# Redesigning a nanobody against a Prevotellaceae helicase-associated domain

The nanobody covered a helical surface of a helicase-associated domain-containing protein from Prevotellaceae. This surface combined exposed hydrophobic side chains with several acidic residues and a few basic and neutral polar ones. Nothing was measured in a laboratory: structures and outcomes alike were computed.

Target sequence, possibly one domain of the full protein: MTQDERWMTKYNEVVEFIESNHRNPSKHRIEEHDMLNWLKANRKRMNAGELKPERVELFNRLLAMCEQHKHINQWK

Starting nanobody sequence: QVQLVETGGGLVQAGGSLRLSCAASGRTSSLVNMAWFRQAPGTEREFVALIQFLGGTKYADSVKGRFVISRDNDKNMAYLQMNSLKSEDTAIYYCGASITLSVRRALRAEFKDYWGQGTQVTVSS

Modelled complex:
Amino acid sequence: MTQDERWMTKYNEVVEFIESNHRNPSKHRIEEHDMLNWLKANRKRMNAGELKPERVELFNRLLAMCEQHKHINQWK
Amino acid sequence: QVQLVETGGGLVQAGGSLRLSCAASGRTSSLVNMAWFRQAPGTEREFVALIQFLGGTKYADSVKGRFVISRDNDKNMAYLQMNSLKSEDTAIYYCGASITLSVRRALRAEFKDYWGQGTQVTVSS
Repeated sequence: MTQDERWMTKYNEVVEFIESNHRNPSKHRIEEHDMLNWLKANRKRMNAGELKPERVELFNRLLAMCEQHKHINQWK
Repeated sequence: QVQLVETGGGLVQAGGSLRLSCAASGRTSSLVNMAWFRQAPGTEREFVALIQFLGGTKYADSVKGRFVISRDNDKNMAYLQMNSLKSEDTAIYYCGASITLSVRRALRAEFKDYWGQGTQVTVSS
């Protein structure tokens, strides 16, 4: 399995979680911490300009999904 | 807007091979998942194969081990290498795509935002 395939596997896991549960992963649920840590690591790399360009595009799409569900999970 | 154009269909004898191509144009950066579906007369479109932007694949059970999906992101192309063809593979093959990130939804025809016109594959005995 290539590094890109490993990255896509985790990406798909996070997308599937959000789609199935209609919410973002929670810091209050230990089984969800791996997904949160993966999201934090990728955001940190992206902010530092260290995330591959192809991954930046996909990750921005995922962050937009997270933002949409942040609004749904929060009140106004 | 995204346009999808299939090529490479034709007549081939059972046991033979054929390679389909799907050229994507327009705002292709929104396409994480690209897929092949097929439709025989009197049936619904059925899933054949899916490929993600960075290389993940899924196949229908009926084609596993015989068909190989691949992708060239620089050319915005997806390919379906069809080997060991059988008469039941005869169908119109469609390239489909959606803006959804969900693999599960991308496996279903009703969640496609874009379809090509289709290319006929006919497998003779």

Numbering runs sequentially along each chain, without an antibody numbering scheme. All replacements were in the binder, mainly in its three complementarity-determining loops, CDR1, CDR2 and CDR3. Each design was made from, and compared with, the best so far, called the incumbent. The starting nanobody was the first incumbent.

## Design 1: p.Leu54Ile and p.Ser102Gly

Leu54 in CDR2 rested against target Trp7, Met8, Glu54 and Leu58, while Ser102 in CDR3 lay against target Glu19. Under p.Leu54Ile and p.Ser102Gly, predicted affinity moved downward, and the incumbent stayed. The variant could not be placed reliably on the target. Either the shifted branch point at 54 or the lost hydroxyl at 102 might have been responsible.

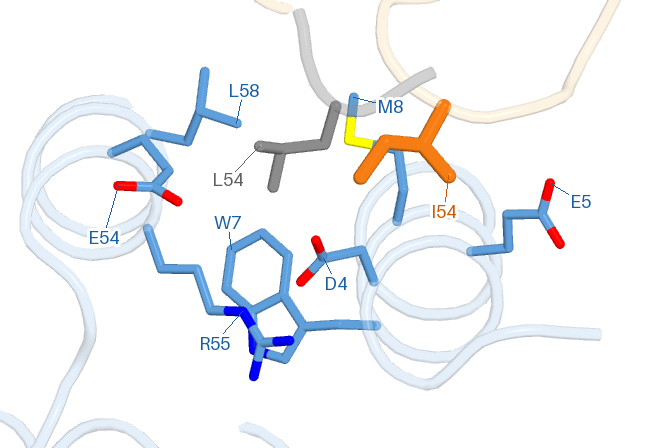
Position 54 in p.Leu54Ile, with the old side chain gray, the new one orange and target residues, including Trp7, Met8 and Leu58, blue. In every panel, a dashed line is a polar contact in that particular model; a bond that most other predictions lack is treated as absent in the text.

## Design 2: p.Gln52Glu

Gln52 in CDR2 touched target Met8 and hydrogen-bonded to target Asn12. The p.Gln52Glu variant was predicted to bind worse and was set aside. Its position on the target was uncertain. Glutamate keeps glutamine's shape but loses the amide's hydrogen-bond donor and adds a negative charge, plausibly a poor trade on a surface already rich in acids.

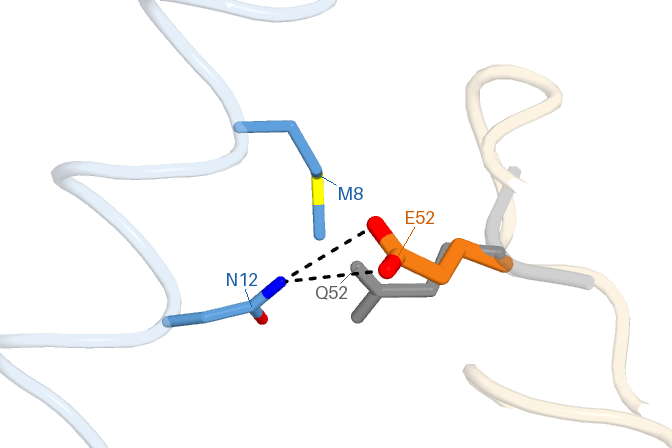
The p.Gln52Glu replacement beside target Met8 and Asn12.

## Design 3: p.Ile99Thr

Ile99 in CDR3 made a backbone hydrogen bond to target Arg61. In predicted binding, p.Ile99Thr against the incumbent was about a tie, so the incumbent remained. Thr99 kept the bond, which suggested that the main chain mattered more here than a hydrophobic side chain.

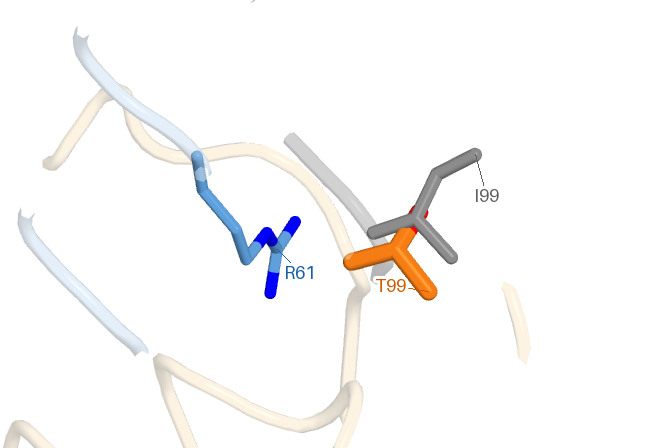
The p.Ile99Thr replacement beside target Arg61.

## Design 4: p.Leu54Gln and p.Leu101Phe

Leu54 occupied the patch around target Trp7, Met8 and Leu58, and Leu101 in CDR3 leaned on target Val15 and Arg61. Together, p.Leu54Gln and p.Leu101Phe were predicted to leave the nanobody a poorer binder, and neither was kept. No dependable binding arrangement emerged. A polar amide among hydrophobic groups and a bulky ring replacing leucine were both possible causes.

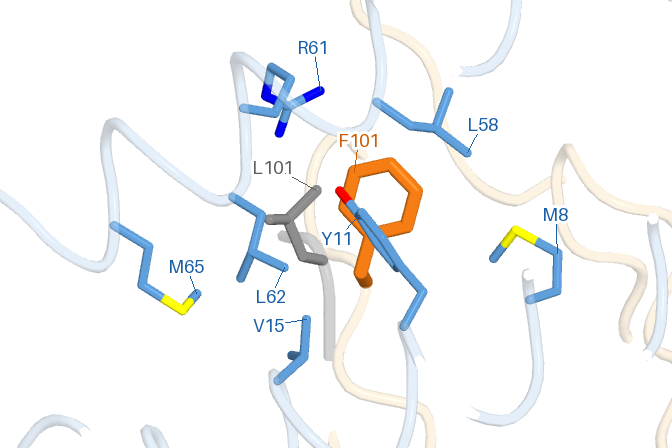
The p.Leu101Phe replacement laid onto the earlier design's pose, near target Val15, Arg61 and Met65.

## Design 5: p.Ser30Leu and p.Leu54Tyr

Ser30 in CDR1 hydrogen-bonded through its backbone to target Arg61, while Leu54 met the patch around target Trp7. Under p.Ser30Leu and p.Leu54Tyr, computed affinity fell, and the pair was dropped. The complex was too uncertain for its contacts to be read. Tyrosine may have been too large for the leucine's site, although the two replacements were not separated.

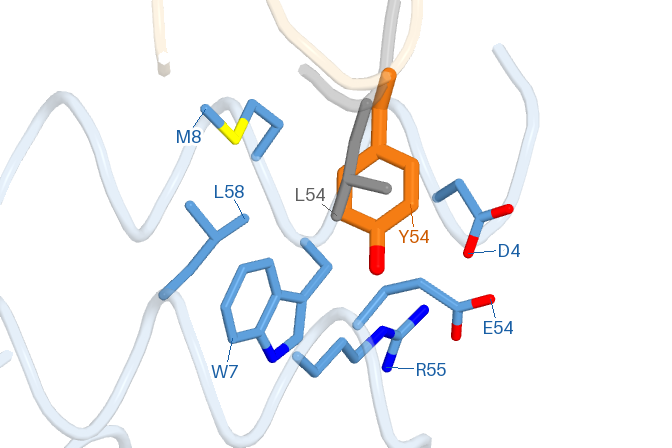
The p.Leu54Tyr replacement among target Trp7, Met8, Glu54 and Leu58.

## Design 6: p.Ser29Gly

Ser29 in CDR1 only grazed target Glu57 and Arg61. The p.Ser29Gly variant was expected to bind about equally well and was not adopted. Gly29 still brushed target Glu57, and the serine side chain had apparently contributed little at this edge of the interface.

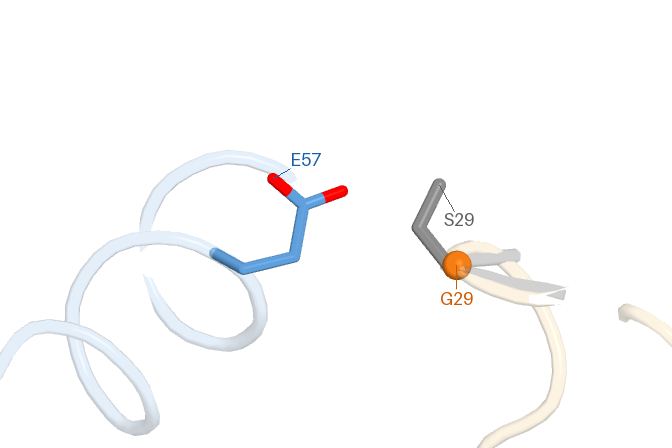
The p.Ser29Gly replacement near target Glu57.

## Design 7: p.Val32Ile and p.Ile99Glu

Val32 in CDR1 contacted target Leu58, and Ile99 made its backbone bond to target Arg61. Between the incumbent and the variant carrying p.Val32Ile and p.Ile99Glu, the predicted advantage went to the variant, which became the new incumbent.

Ile32 reached target Tyr11 as well as Leu58, and Glu99 preserved the backbone bond, while binder Phe53 lost contact with target Glu54. Isoleucine's extra carbon may have filled space, or glutamate may have complemented the nearby arginine, though no salt bridge appeared. Neither replacement could be credited alone.

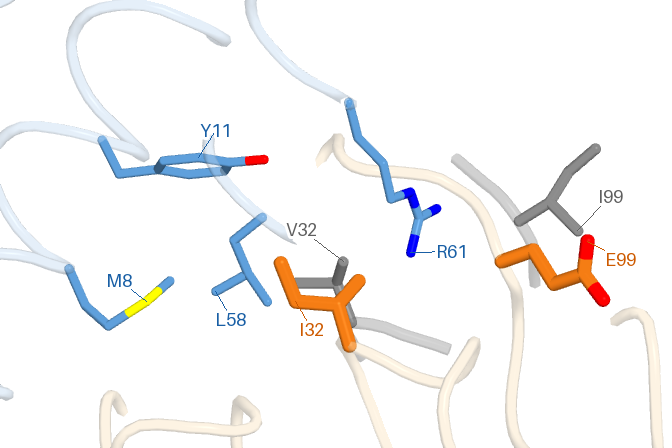
The p.Val32Ile and p.Ile99Glu replacements with target Tyr11, Leu58 and Arg61.

## Design 8: p.Ile32Leu and p.Ser102Glu

Ile32 lay against target Tyr11 and Leu58, and Ser102 now hydrogen-bonded to target Glu19. With p.Ile32Leu and p.Ser102Glu, the nanobody was predicted to be a much poorer binder, and the incumbent stood. No reliable placement was found. Glutamate at 102 would face another carboxylate, inviting repulsion, but the altered branching at 32 could also have contributed.

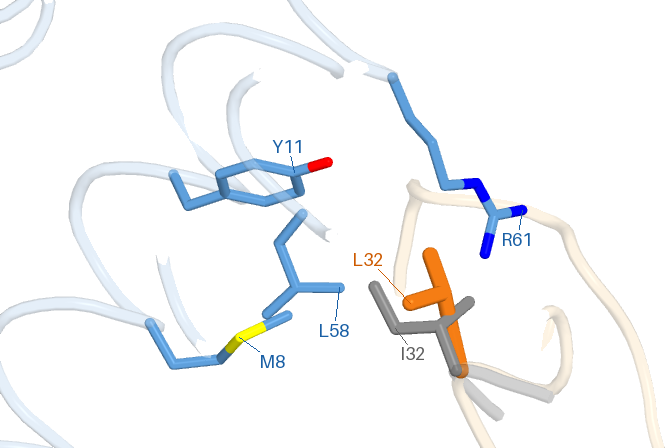
The p.Ile32Leu replacement near target Tyr11 and Leu58.

## Design 9: p.Ser29Arg and p.Gly55Tyr

Ser29 skimmed target Glu57, and Gly55 in CDR2 had only marginal contact with target Glu5. Under p.Ser29Arg and p.Gly55Tyr, predicted affinity dropped sharply, and both were discarded. The binding geometry was unresolved. Such light contacts did not explain the loss, although glycine can permit a loop conformation that other residues strain.

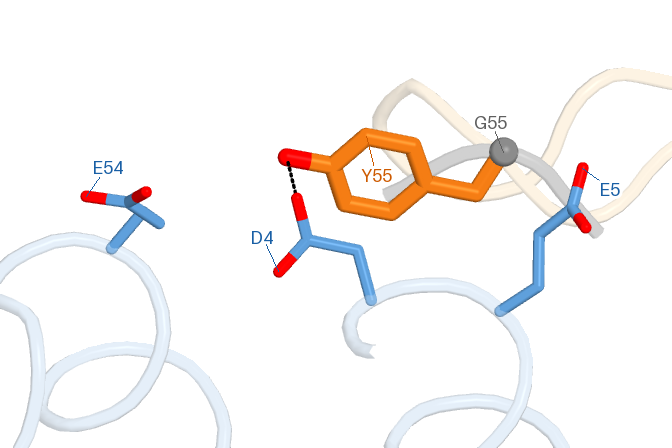
The p.Gly55Tyr replacement near target Asp4, Glu5 and Glu54.

## Design 10: p.Leu54Thr

Leu54 still nestled against target Trp7, Met8, Glu54 and Leu58. The p.Leu54Thr variant was predicted to bind far worse and was rejected. It had no well-defined position on the target. This replacement isolated position 54, where threonine, shorter, more polar and branched next to the backbone, probably could not reproduce leucine's fit.

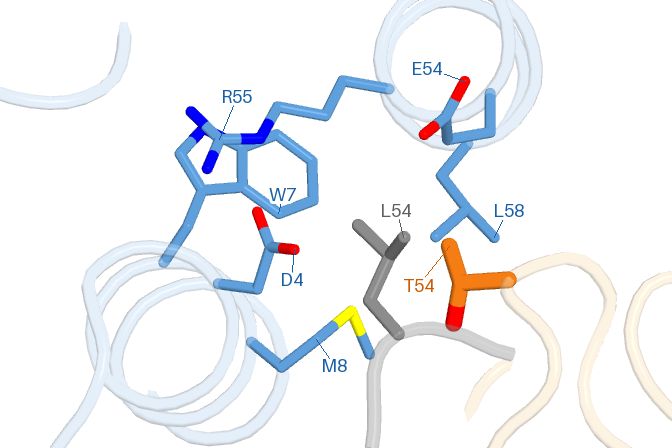
The p.Leu54Thr replacement among target Trp7, Met8 and Leu58.

## Design 11: p.Gly55Thr and p.Arg105Thr

Gly55 sat at the fringe of target Glu5, while Arg105 in CDR3 formed a salt bridge with target Glu19. Against p.Gly55Thr and p.Arg105Thr together, the incumbent held a large advantage in predicted binding and was retained. The variant's placement was unreliable. Removing a charge partner and restricting a glycine backbone were each plausible explanations.

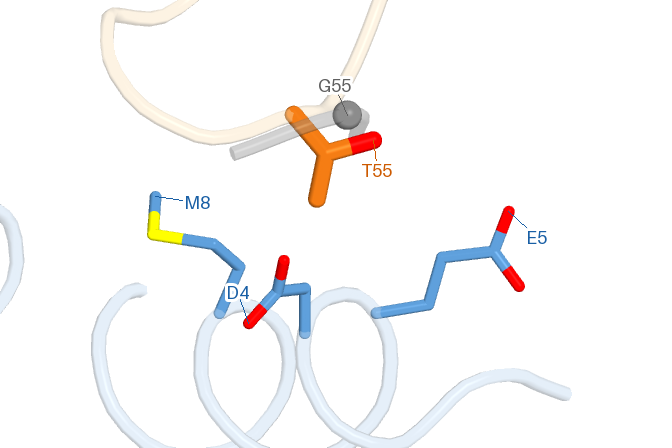
The p.Gly55Thr replacement near target Asp4, Glu5 and Met8.

## Design 12: p.Gln52Ala

Gln52 lay along target Met8 and hydrogen-bonded to target Asn12. Relative to the incumbent, p.Gln52Ala was predicted to leave a far poorer binder, and it was not kept. No convincing complex formed in the prediction. Alanine lacks both glutamine's reach and its amide, and together with the glutamate result this suggested a need for a neutral hydrogen-bonding group at that distance.

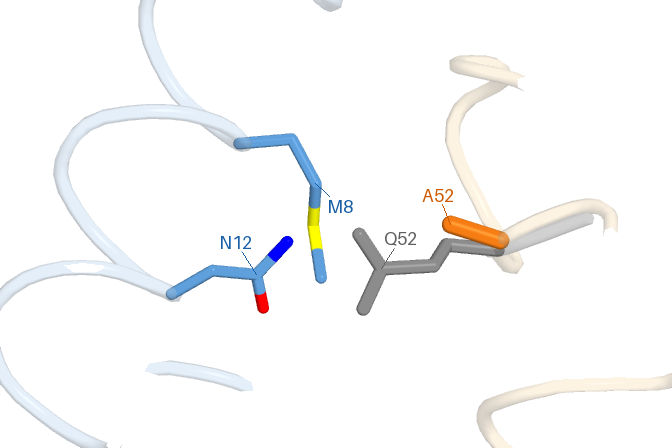
The p.Gln52Ala replacement beside target Met8 and Asn12.

## Design 13: p.Leu101Ser and p.Ser102Ala

Leu101 contacted target Val15 and Arg61, and Ser102 hydrogen-bonded to target Glu19. Under p.Leu101Ser and p.Ser102Ala, expected affinity moved steeply downward, leaving the incumbent in place. The variant could not be positioned with any assurance. It gave up both hydrophobic bulk and a hydrogen-bonding hydroxyl, and their separate costs remained unknown.

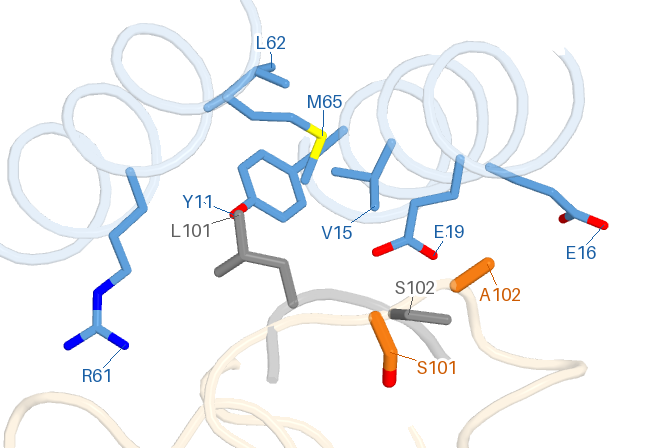
The p.Leu101Ser and p.Ser102Ala replacements near target Val15, Glu19 and Arg61.

## Design 14: p.Gly56Val

Gly56 in CDR2 had no persistent contact with the target. The p.Gly56Val variant was predicted to bind far better and became the incumbent.

Val56 settled against target Glu5 and Met8. Elsewhere, binder Arg104 gained contact with target Glu19, and binder Ile32 lost contact with target Tyr11. The valine probably helped by covering more of the methionine and the nonpolar stem of the glutamate, extending the hydrophobic contact begun by Gln52 and Leu54.

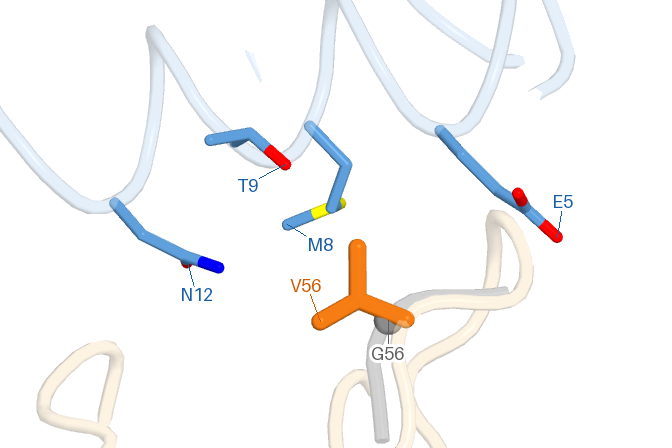
The p.Gly56Val replacement beside target Glu5, Met8, Thr9 and Asn12.

## Design 15: p.Leu54Ile

Leu54 now touched target Asp4, Trp7, Met8 and Leu58. In predicted binding, p.Leu54Ile against the incumbent gave a large advantage to the incumbent, which remained.

Ile54 kept those neighbors and added target Glu54 and Arg55, while binder Phe53 gained contact with target Leu58. However, binder Arg104 lost its packing and salt bridge with target Glu19. Branching closer to the backbone may have changed how the whole nanobody sat, so touching more residues did not imply a better fit.

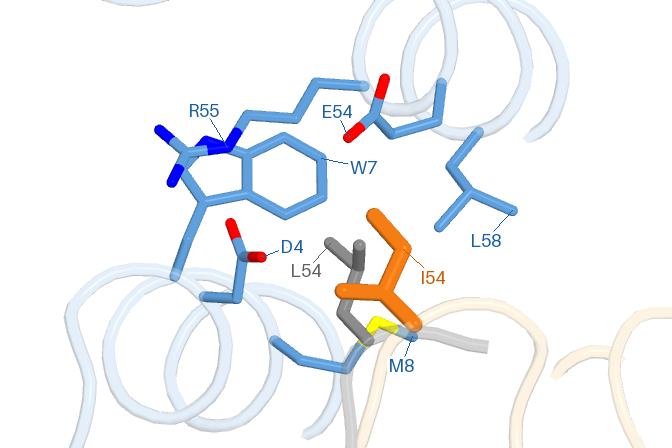
The p.Leu54Ile replacement among target Asp4, Trp7, Met8, Glu54, Arg55 and Leu58.

## Design 16: p.Gly55Asp

Gly55 made only glancing contact with target Glu5. Against the incumbent, p.Gly55Asp was predicted to leave a much poorer binder, and it was discarded. Its binding arrangement was uncertain. Repulsion from the glutamate was possible, but designs carrying neutral tyrosine or threonine here had also fared badly, albeit with other replacements. A need for glycine's small size or backbone freedom would fit all three.

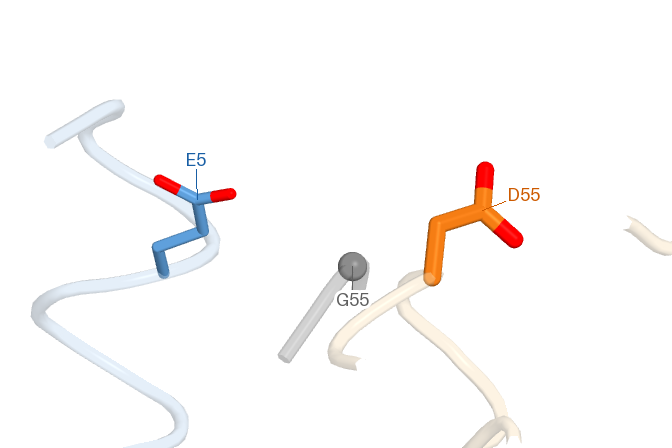
The p.Gly55Asp replacement near target Glu5.

## Design 17: p.Leu101Phe

Leu101 rested on target Val15, Arg61 and Met65. Under p.Leu101Phe, computed affinity fell markedly, and the incumbent stayed.

Phe101 retained these contacts and reached target Tyr11, but binder Ser30 lost its backbone bond to target Arg61, and binder Arg105 lost its salt bridge with target Glu19. The larger ring probably displaced the surrounding loops from their polar partners.

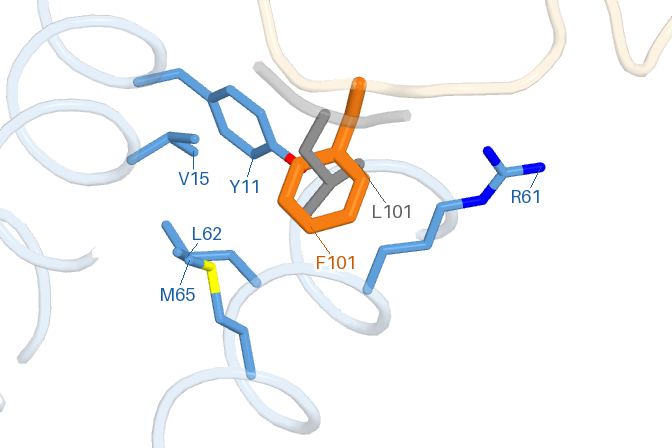
The p.Leu101Phe replacement among target Tyr11, Val15, Arg61 and Met65.

## Design 18: p.Ser30Tyr

Ser30 hydrogen-bonded to target Arg61 through its backbone. The p.Ser30Tyr variant was predicted to bind about equally well and was not carried forward. Tyr30 preserved the bond and also lay against the arginine, while binder Arg104 lost its packing with target Glu19. The position evidently had room for a ring but gained no net benefit from it.

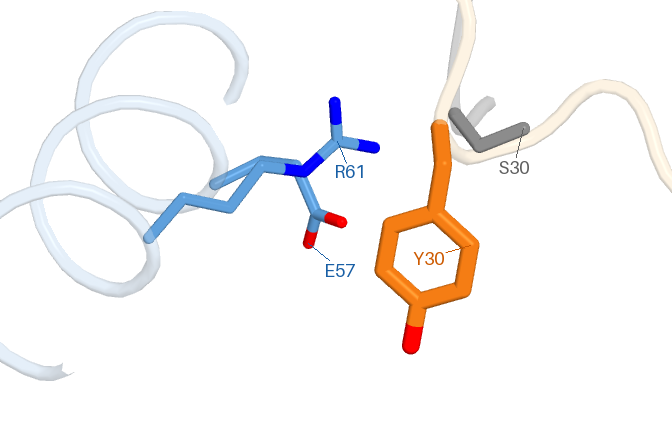
The p.Ser30Tyr replacement near target Glu57 and Arg61.

## Design 19: p.Val103Leu

Val103 in CDR3 pressed against target Asn12. Between p.Val103Leu and the incumbent, the advantage in predicted binding went to the variant, which took over. Leu103 made only faint contact with that asparagine, so direct contacts did not explain the gain. A more favorable loop conformation was one possibility.

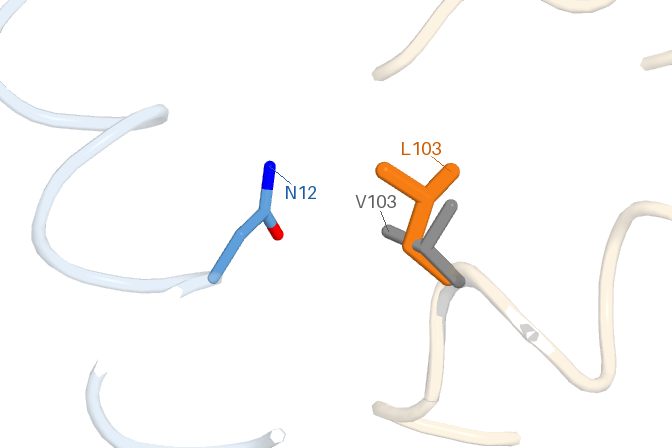
The p.Val103Leu replacement near target Asn12.

## The final design

The best design overall was design 19, carrying p.Val32Ile, p.Gly56Val, p.Ile99Glu and p.Val103Leu. It was predicted to bind far better than the starting nanobody, with a confidently modelled interface.

Final sequence: QVQLVETGGGLVQAGGSLRLSCAASGRTSSLINMAWFRQAPGTEREFVALIQFLGVTKYADSVKGRFVISRDNDKNMAYLQMNSLKSEDTAIYYCGASETLSLRRALRAEFKDYWGQGTQVTVSS

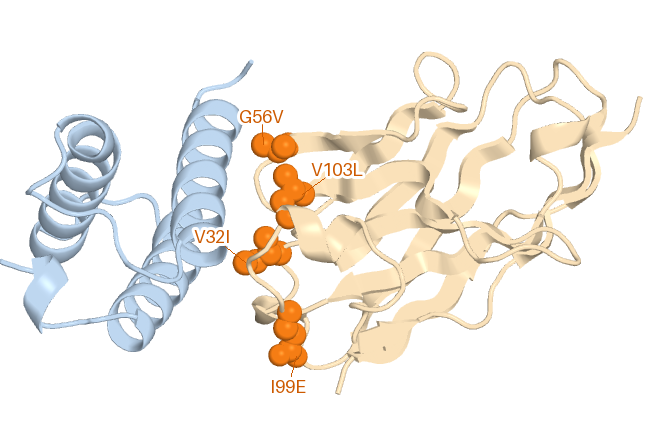
The whole final complex, with the target pale blue, the binder pale orange and side chains differing from the start as orange spheres.

## What the predictions favored for this target

The predictions favored closely fitting aliphatic side chains on the target's hydrophobic patches. Binder Leu54 covered target Trp7, Met8 and Leu58, Val56 extended the coverage to target Glu5, and Leu101 met target Val15, Arg61 and Met65. Binder Phe53 lay against target Glu54 but was never varied. Leucine was preferred to valine at 103 for unclear reasons, and Ile32, beside target Leu58 and Arg61, was favored only as a pair with Glu99.

Among polar contacts, the predictions favored glutamine at binder position 52, bonded to target Asn12. Positions 30 and 99 held target Arg61 through their backbones and tolerated quite different side chains. Binder Ser102 and Arg104 paired with target Glu19 and Glu16, consistent with hydrogen-bond donors and positive charge suiting that acidic stretch, although neither was tested alone.

The predictions argued against replacing Gln52, Leu54 or Gly55, and against an aromatic ring at 101. They also disfavored designs that added local contacts at the expense of hydrogen bonds and salt bridges elsewhere.